The target is an outer membrane beta-barrel protein from Comamonadaceae: MKKSLIGLALACAAVVAQADAPTLRFFGSVGYAVGGDPVLSGTWLPSGEPWNLRAGRGGTLALGGDVRLSDRFAIQGSMGYHRDSIDGADANFVFSRVPLELLGFYSVTEQFRLGLGARKSQSAKMQGGGTYEGLHKAYESSTGAVGEAQYLFGAPSKSDRQPVIGMYLRYVNESFKAKDASWDTRKRDGSHVALGLMFYY

The starting binder is a nanobody (VHH), numbered sequentially along its chain: QLQLVESGGGLVQPGGSLRLSCEASGFDFESLRPGWYRQAPGKQRELVAFINNLGQAIYADSVKGRFTISRDNAKNTVYLQMNSLRPEDTAIYYCAAIDVRNGEAKGYWGKGTPVTVSS

Folding the sequences together gives this model.
Amino acid sequence: MKKSLIGLALACAAVVAQADAPTLRFFGSVGYAVGGDPVLSGTWLPSGEPWNLRAGRGGTLALGGDVRLSDRFAIQGSMGYHRDSIDGADANFVFSRVPLELLGFYSVTEQFRLGLGARKSQSAKMQGGGTYEGLHKAYESSTGAVGEAQYLFGAPSKSDRQPVIGMYLRYVNESFKAKDASWDTRKRDGSHVALGLMFYY
Amino acid sequence: QLQLVESGGGLVQPGGSLRLSCEASGFDFESLRPGWYRQAPGKQRELVAFINNLGQAIYADSVKGRFTISRDNAKNTVYLQMNSLRPEDTAIYYCAAIDVRNGEAKGYWGKGTPVTVSS
Repeated sequence: MKKSLIGLALACAAVVAQADAPTLRFFGSVGYAVGGDPVLSGTWLPSGEPWNLRAGRGGTLALGGDVRLSDRFAIQGSMGYHRDSIDGADANFVFSRVPLELLGFYSVTEQFRLGLGARKSQSAKMQGGGTYEGLHKAYESSTGAVGEAQYLFGAPSKSDRQPVIGMYLRYVNESFKAKDASWDTRKRDGSHVALGLMFYY
Repeated sequence: QLQLVESGGGLVQPGGSLRLSCEASGFDFESLRPGWYRQAPGKQRELVAFINNLGQAIYADSVKGRFTISRDNAKNTVYLQMNSLRPEDTAIYYCAAIDVRNGEAKGYWGKGTPVTVSS
């Protein structure tokens, strides 16, 4: 076990040492996701209209770093925030988490990158407000997988520190299980597709 | 058997008072979110008052300052104290409760208790 981790660390160091000078860029992203199981379903009173709060739906944002290791390869790490919300006249609900991600990217062209990686979400939870004030349920997240395609507007350069704007399309495979088994024993699929914009600095 | 049973309705003169009660059975009352709705003839059912399991209350604008909702967890009962009653408060008053468990927020209704405010 430890020999494998040391070997991986040495291989990563050797790749960096043999590449062109690494280029570190910070990035941010915003996007919207669709997917996942309901984590809470109900109906509005008095109308009876249904609603649901989903594990994979809603707005996303992230901040992180991107290290270009060569003309073709980059590693990207990030911390994000992903939430779905339902807002009514007298109540609201939120399902949220803080994903930590590590992705590797291969540049098919100067503008088009494909990435794969893993994520582990922290602080996954459901919260209610208004007439549902006091509803709070914590969730354990799976280690998830991420596939992402990016299109970058403009060609980033090693010598050019201009901001780069792009868009992404990604698939995330992840699941959630409530920490309190008396609340819900079922595993909730949180897998989703997201589309968004990204900004490299 | 999950039930909400209202009582305390009746006929009262304008300016008078009534106290409605709703006894809940078959629920875990301390986690239940009960409230009162009303339906006047020819109108849609509307929220009157709601109290969450933390004791925080929400009131319709038309009843603020006149109506008070409260709960007694030992008796599994929610109350609506209605003061300074007006003819426009005439309606059937329904106890409702939201029970949140197993990933669902389910609403339950009582049968209703009529309140008439008339001279």

All structures and effects on binding are computed predictions, not measurements.

Round 1 tests p.Phe50His + p.Gln56His + p.Ala105Ile. In the binder's CDR2, Phe50 rests on target Thr131 and Gln56 grazes target Glu133. In CDR3, Ala105 pairs backbones with target Ser41 and lies against target Trp51 and Tyr132. In the model, these mutations render the binder less sticky, and the starting design remains the incumbent. His50 keeps its contact, His56 has none that lasts, and Ile105 additionally reaches target Leu40 and Phe93. The contacts do not explain the decline.

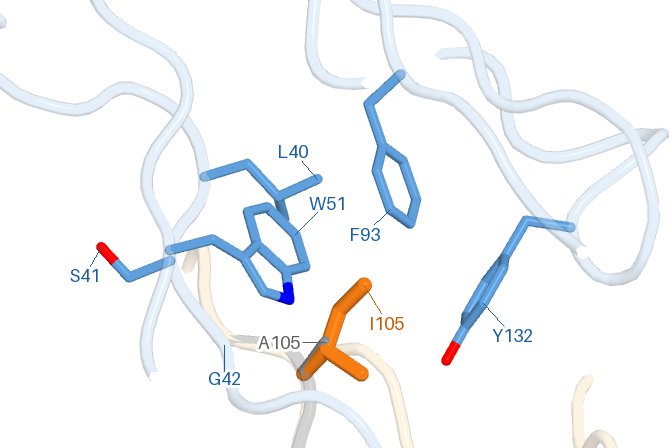
The p.Ala105Ile site, with the old side chain gray, the new one orange, and target residues including Leu40, Trp51, Phe93 and Tyr132 blue. Only one of the repeated predictions is pictured each time, with dashes for its possible hydrogen bonds; the text follows the consensus of the predictions, so the two can differ.

Round 2 tests p.Asn52Phe + p.Asn102Trp. Binder Asn52 skims target Gly130, Thr131 and Glu133, while the Asn102 backbone hydrogen-bonds to target Trp183 and Arg186. Against the incumbent, predicted binding is judged far worse. The variant cannot be placed reliably, perhaps because one or both aromatic rings are too bulky for sites that held asparagine.

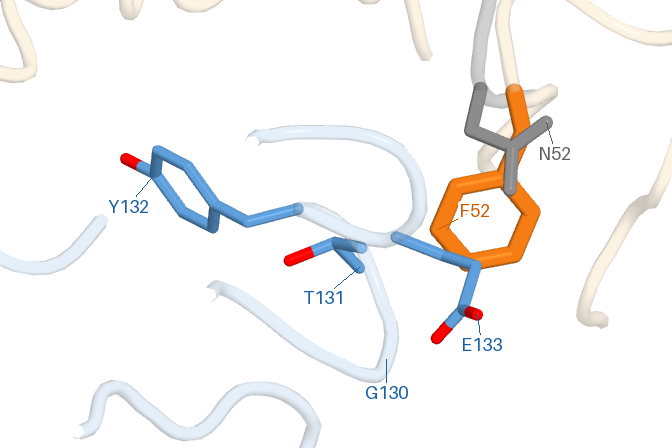
The p.Asn52Phe mutation, overlaid on the earlier pose, beside target Gly130 through Glu133.

Round 3 introduces p.Gly55Ser + p.Val100Ile + p.Asn102Glu. Binder Gly55 has no stable contact, Val100 sits against target Tyr132, Leu135 and Trp183, and Asn102 bonds to target Trp183 and Arg186. Modelled binding improves, and the variant becomes the incumbent. Ser55 stays off the interface, and Ile100 retains both aromatic partners. Glu102 hydrogen-bonds to target Thr185 and, through its own backbone, to target Arg188, despite lying against the like-charged target Asp184. Elsewhere, binder Arg33 gains a bond to the target Glu133 backbone, and binder Leu47 meets target Thr131. The new polar contacts may account for the gain, but no mutation is isolated.

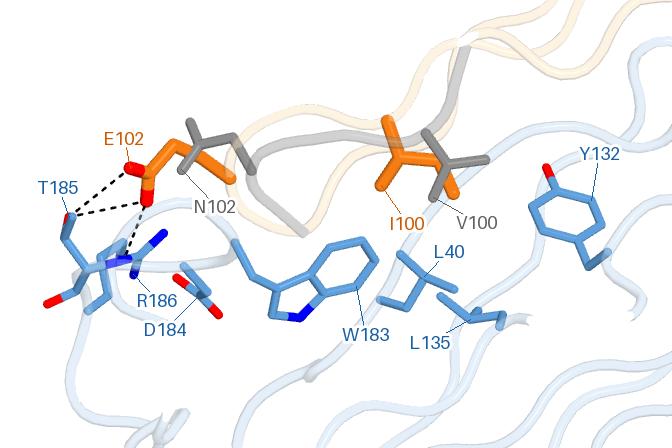
The p.Val100Ile + p.Asn102Glu sites with target Tyr132, Leu135 and Trp183 through Arg186.

Round 4 tests p.Asn52Arg + p.Ile98Trp + p.Gly103Asn. Binder Asn52 now bonds to the target Glu133 backbone, Ile98 contacts target Leu45 and Tyr132, and Gly103 pairs backbones with target Ser41. This binder is predicted to underperform the incumbent by a wide margin. No dependable binding mode emerges. Each mutation enlarges an interface residue, so crowding is a plausible cause.

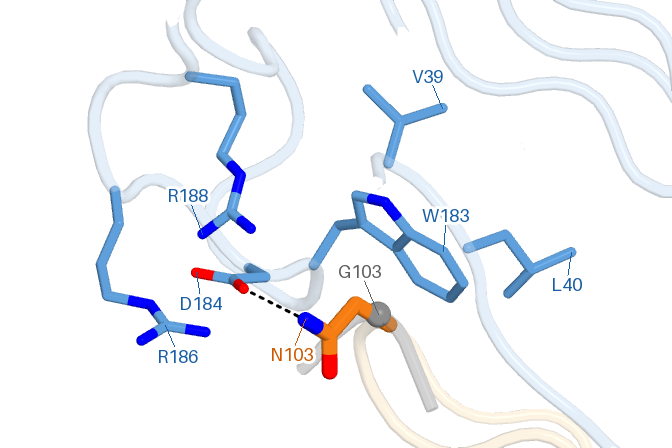
The p.Gly103Asn site with target Val39, Leu40, Trp183 and Arg188.

Round 5 tests p.Asn53Pro + p.Ile58Leu. Binder Asn53 makes no lasting contact, and Ile58 lies on target Gly130 and Thr131. The variant is a better predicted binder than the incumbent and replaces it. Leu58 keeps the same partners and Pro53 has none. Binder Arg33 adds a bond to the target Thr131 backbone, while Glu102 stops packing against target Asp184. Proline may stiffen CDR2, or leucine may fit the target loop better.

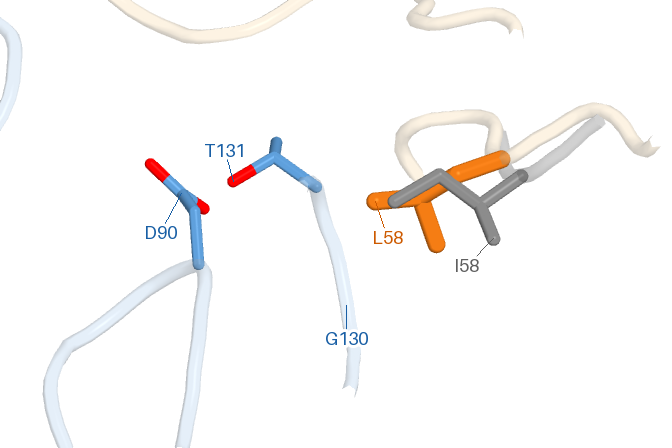
The p.Ile58Leu site with target Asp90, Gly130 and Thr131.

Round 6 introduces p.Arg33Thr + p.Ile98Leu. Arg33, in CDR1, bonds to the backbone of target Thr131 and Glu133 and leans on target Tyr132. Binder Ile98 contacts target Leu45 and Tyr132. On this prediction, the pair would make binding much weaker. The binder shifts, leaving Thr33 only brushing target Ser41, while Leu98 meets target Leu40, Phe93 and Tyr132. Binder Arg45, Leu47 and Leu58 lose target Pro46, Asp90 and Gly130, respectively. Threonine is probably too short to hold the loop that arginine reaches.

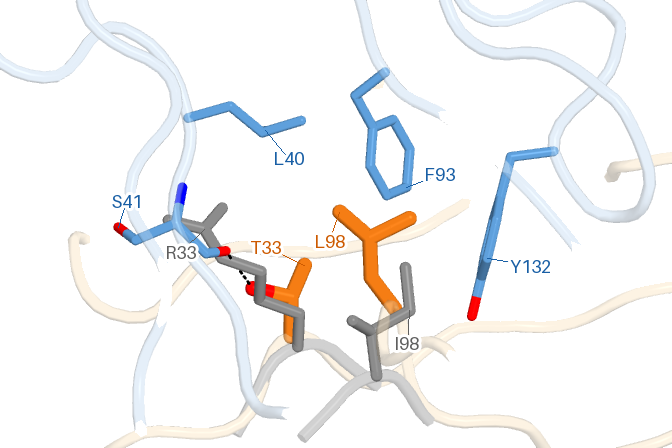
The p.Arg33Thr + p.Ile98Leu sites, with the old binder overlaid on the new pose, near target Leu40, Ser41, Phe93 and Tyr132.

Round 7 tests p.Arg33His + p.Ile100Thr + p.Gly107Ala. Binder Arg33 grips the target's Thr131–Glu133 loop, Ile100 contacts target Tyr132 and Trp183, and Gly107 grazes target Leu45. The mutations are expected to render the binder far less sticky than the incumbent. Its placement becomes uncertain. Histidine lacks arginine's reach and threonine offers less hydrophobic surface than isoleucine, so either could contribute.

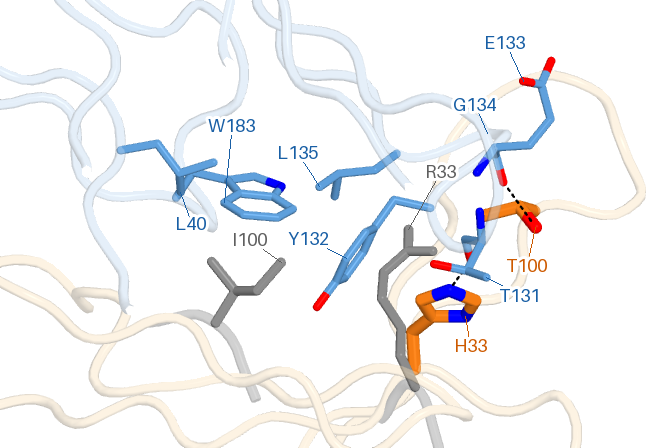
The p.Arg33His + p.Ile100Thr sites with target Thr131 through Leu135 and Trp183.

Round 8 combines p.Asn52Leu + p.Ile100Phe + p.Gly103Ala. Binder Asn52 bonds to target Glu133, Ile100 touches target Tyr132 and Trp183, and Gly103 pairs with target Ser41. Compared with the incumbent, computed binding is judged far worse. The model settles on no reliable complex. Leucine's side chain cannot form hydrogen bonds, and the added bulk at 100 and 103 may disturb the fit of CDR3.

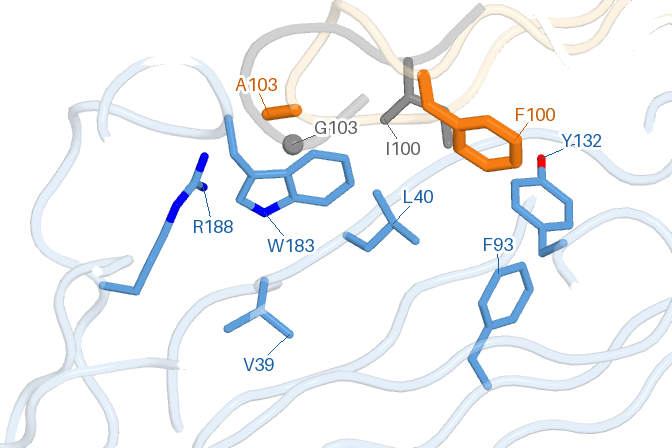
The p.Ile100Phe + p.Gly103Ala mutations, overlaid on the earlier pose, near target Val39, Leu40, Tyr132 and Trp183.

Round 9 tests p.Phe50Ser + p.Glu102Ala. Binder Phe50 covers target Thr131, and Glu102 bonds to target Thr185 and Arg188. Predicted binding deteriorates sharply versus the incumbent. Ser50 scarcely reaches target Thr131, Ala102 makes only a backbone bond to target Arg186, and binder Arg33 loses its bond to target Glu133. The lost packing and hydrogen bonds apparently outweigh any relief of repulsion from target Asp184.

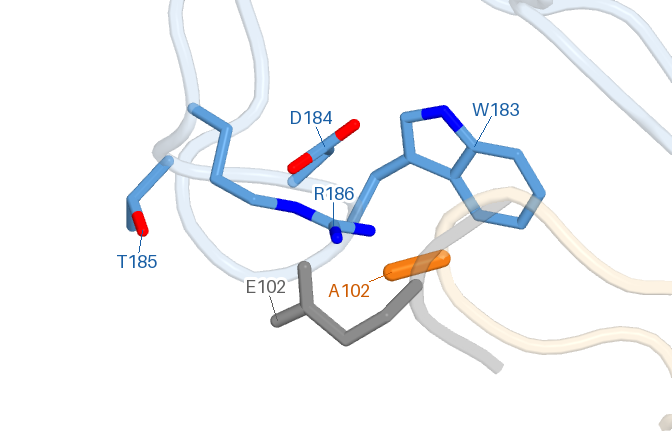
The p.Glu102Ala site with target Trp183 through Arg186.

Round 10 introduces p.Arg33Lys + p.Glu104Asp + p.Gly107Asp. Binder Arg33 holds the target's Thr131–Glu133 loop, Glu104 skims target Leu40 and Ser41, and Gly107 lightly touches target Leu45. In the model, this binder greatly underperforms the incumbent. It has no well-defined placement. Lysine preserves charge but not arginine's broad hydrogen-bonding head, and Asp107 would bring a charge beside a hydrophobic residue. Either may be responsible.

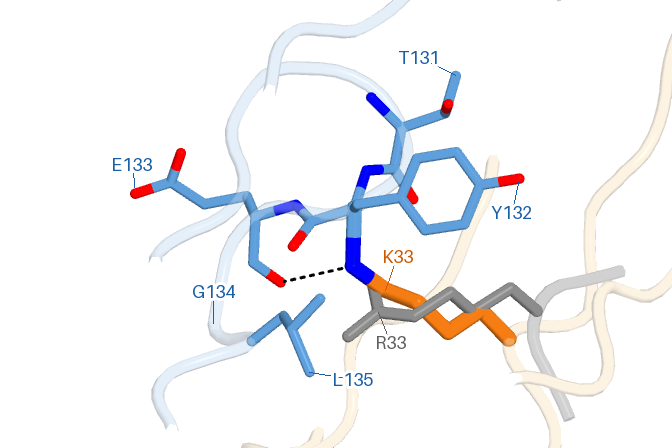
The p.Arg33Lys site with target Thr131 through Leu135.

Round 11 tests p.Arg33Leu + p.Glu104Asp + p.Ala105Trp. Binder Arg33 and Glu104 start with the same contacts, and Ala105 lies against target Trp51 and Tyr132 while pairing with target Ser41. The variant is a far worse predicted binder than the incumbent. Its contacts cannot be assigned with confidence. Leucine gives up arginine's side-chain hydrogen bonds, and tryptophan may overfill the space at 105.

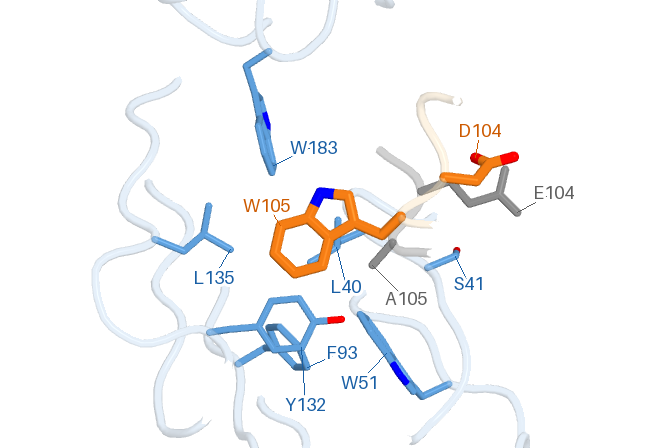
The p.Glu104Asp + p.Ala105Trp mutations, overlaid on the earlier pose, near target Leu40, Ser41, Trp51 and Tyr132.

Round 12 combines p.Ser31Asp + p.Gln56Thr + p.Gly107Asn. Binder Ser31 has no stable partner, Gln56 brushes target Glu133 and Gly134, and Gly107 grazes target Leu45. On this prediction, binding would be about the same, so the incumbent stays. Asn107 hydrogen-bonds to the backbone and side chain of target Thr43 and rests against target Leu45, while Asp31 and Thr56 make no lasting contact. The new bonds may add little, or the accompanying mutations may offset them.

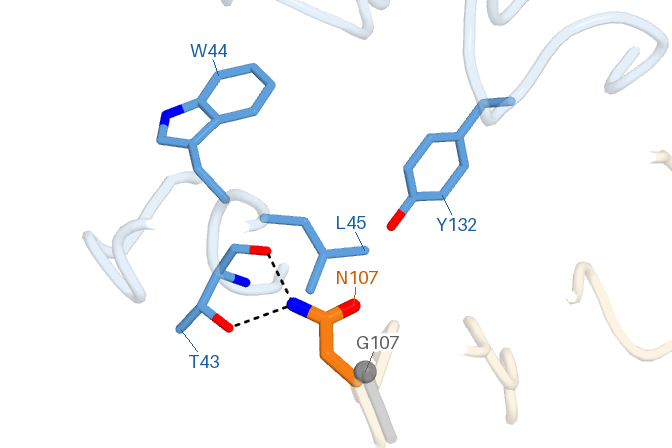
The p.Gly107Asn site with target Thr43, Trp44, Leu45 and Tyr132.

Round 13 combines p.Pro34Leu + p.Asp99Lys + p.Gly107Asn. Binder Pro34 and Asp99 lack stable target contacts, and Gly107 again grazes target Leu45. The mutations render the modelled binder stickier, and all are carried forward. Asn107 repeats its contacts with target Thr43 and Leu45, while Leu34 and Lys99 stay off the interface. Binder Tyr37 gains a hydrogen bond to target Asp90, Phe50 reaches target Leu45, and Glu102 again lies against target Asp184. Since Asn107 brings no net gain in round 12, Leu34 or Lys99 may help indirectly by adjusting the binder's loops.

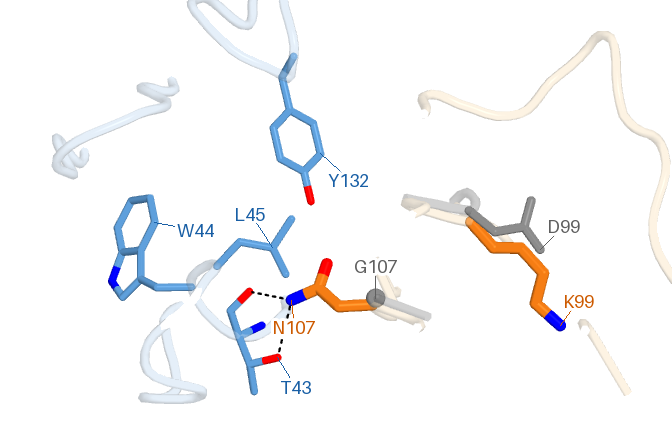
The p.Asp99Lys + p.Gly107Asn sites with target Thr43, Trp44, Leu45 and Tyr132.

Round 14 tests p.Ala57Pro + p.Glu102Asp. Binder Ala57 has no steady partner, and Glu102 bonds to target Thr185 and Arg188 beside target Asp184. Predicted binding is judged roughly equivalent to that of the incumbent, which is retained. Pro57 stays clear of the target, Asp102 only skims target Trp183 and Arg188, and binder Phe50 loses target Leu45. The Glu102 bonds may therefore be dispensable, or their loss may be balanced by reduced repulsion or by the proline.

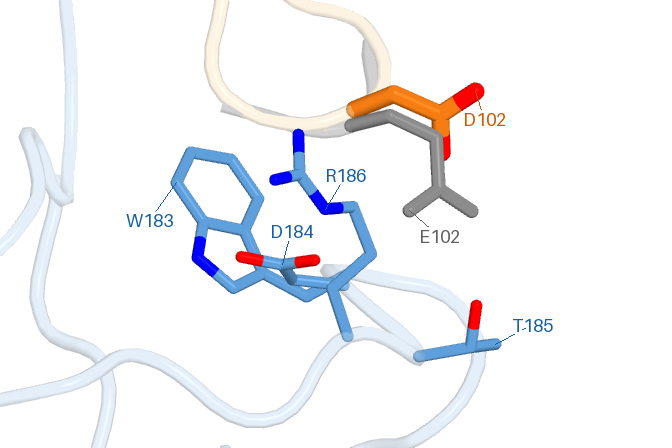
The p.Glu102Asp site with target Trp183 through Arg186.

Round 15 introduces p.Arg33Phe + p.Glu102Asp + p.Asn107Tyr. Binder Arg33 now bonds to the backbone of target Thr131, Tyr132 and Glu133, Glu102 to target Thr185 and Arg188, and Asn107 to target Thr43. Computed binding deteriorates steeply versus the incumbent. Phe33 keeps only the packing against target Tyr132, and Tyr107 loses the bond to the target Thr43 side chain, whereas Asp102 this time preserves glutamate's bonds. Binder Tyr37 loses target Pro46 and Asp90, and Leu47 loses target Thr131. Removal of the Arg33 hydrogen bonds is the likeliest cause, though it is not isolated.

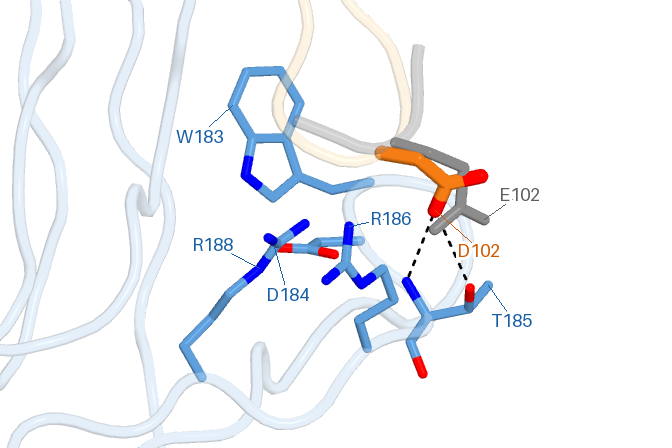
The p.Glu102Asp site with target Trp183, Asp184, Thr185 and Arg188.

Round 16 tests p.Arg33Leu + p.Ala105Tyr + p.Asn107Arg. Binder Arg33 holds the target's Thr131–Glu133 loop, Ala105 meets target Ser41, Trp51 and Tyr132, and Asn107 engages target Thr43 and Leu45. This binder is predicted to fall far short of the incumbent. No trustworthy arrangement results, possibly because the loop bonds disappear while larger side chains crowd the target strand.

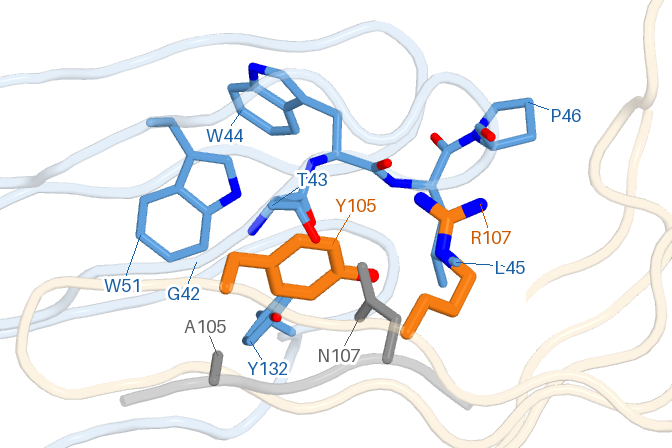
The p.Ala105Tyr + p.Asn107Arg mutations, overlaid on the earlier pose, near target Thr43, Leu45, Trp51 and Tyr132.

The best design is the round 13 variant, carrying p.Pro34Leu + p.Asn53Pro + p.Gly55Ser + p.Ile58Leu + p.Asp99Lys + p.Val100Ile + p.Asn102Glu + p.Gly107Asn. Its interface is modelled with confidence, and it is predicted to bind far better than the starting design.

Its sequence is: QLQLVESGGGLVQPGGSLRLSCEASGFDFESLRLGWYRQAPGKQRELVAFINPLSQALYADSVKGRFTISRDNAKNTVYLQMNSLRPEDTAIYYCAAIKIREGEAKNYWGKGTPVTVSS

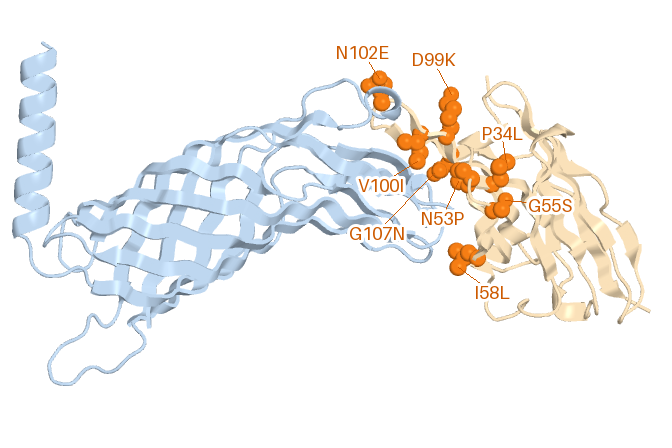
The whole final complex, with the target pale blue, the binder pale orange and the side chains that differ from the start as orange spheres.

The predictions favor a binder that hydrogen-bonds to the backbone of the target's Thr131–Glu133 loop and surrounds target Tyr132 and Leu45 with hydrophobic side chains. Binder Arg33 and Asn52 supply the bonds, and every variant replacing either fares far worse, although always alongside other mutations. Aliphatic residues at binder positions 58, 98 and 100 and an aromatic ring at 50 provide packing, supported by framework Tyr37, Arg45, Leu47 and Trp109.

Along the target's Ser41–Thr43 strand, the predictions favor small residues at binder positions 103 and 105, where the backbones pair, and accommodate asparagine at 107. Glutamate at binder position 102 reaches target Thr185, though aspartate appears tolerable. The changes to avoid are replacing Arg33, even with lysine, placing large or hydrophobic residues at 52, adding bulk at 98, 103 or 105, and trimming 50 and 102 together.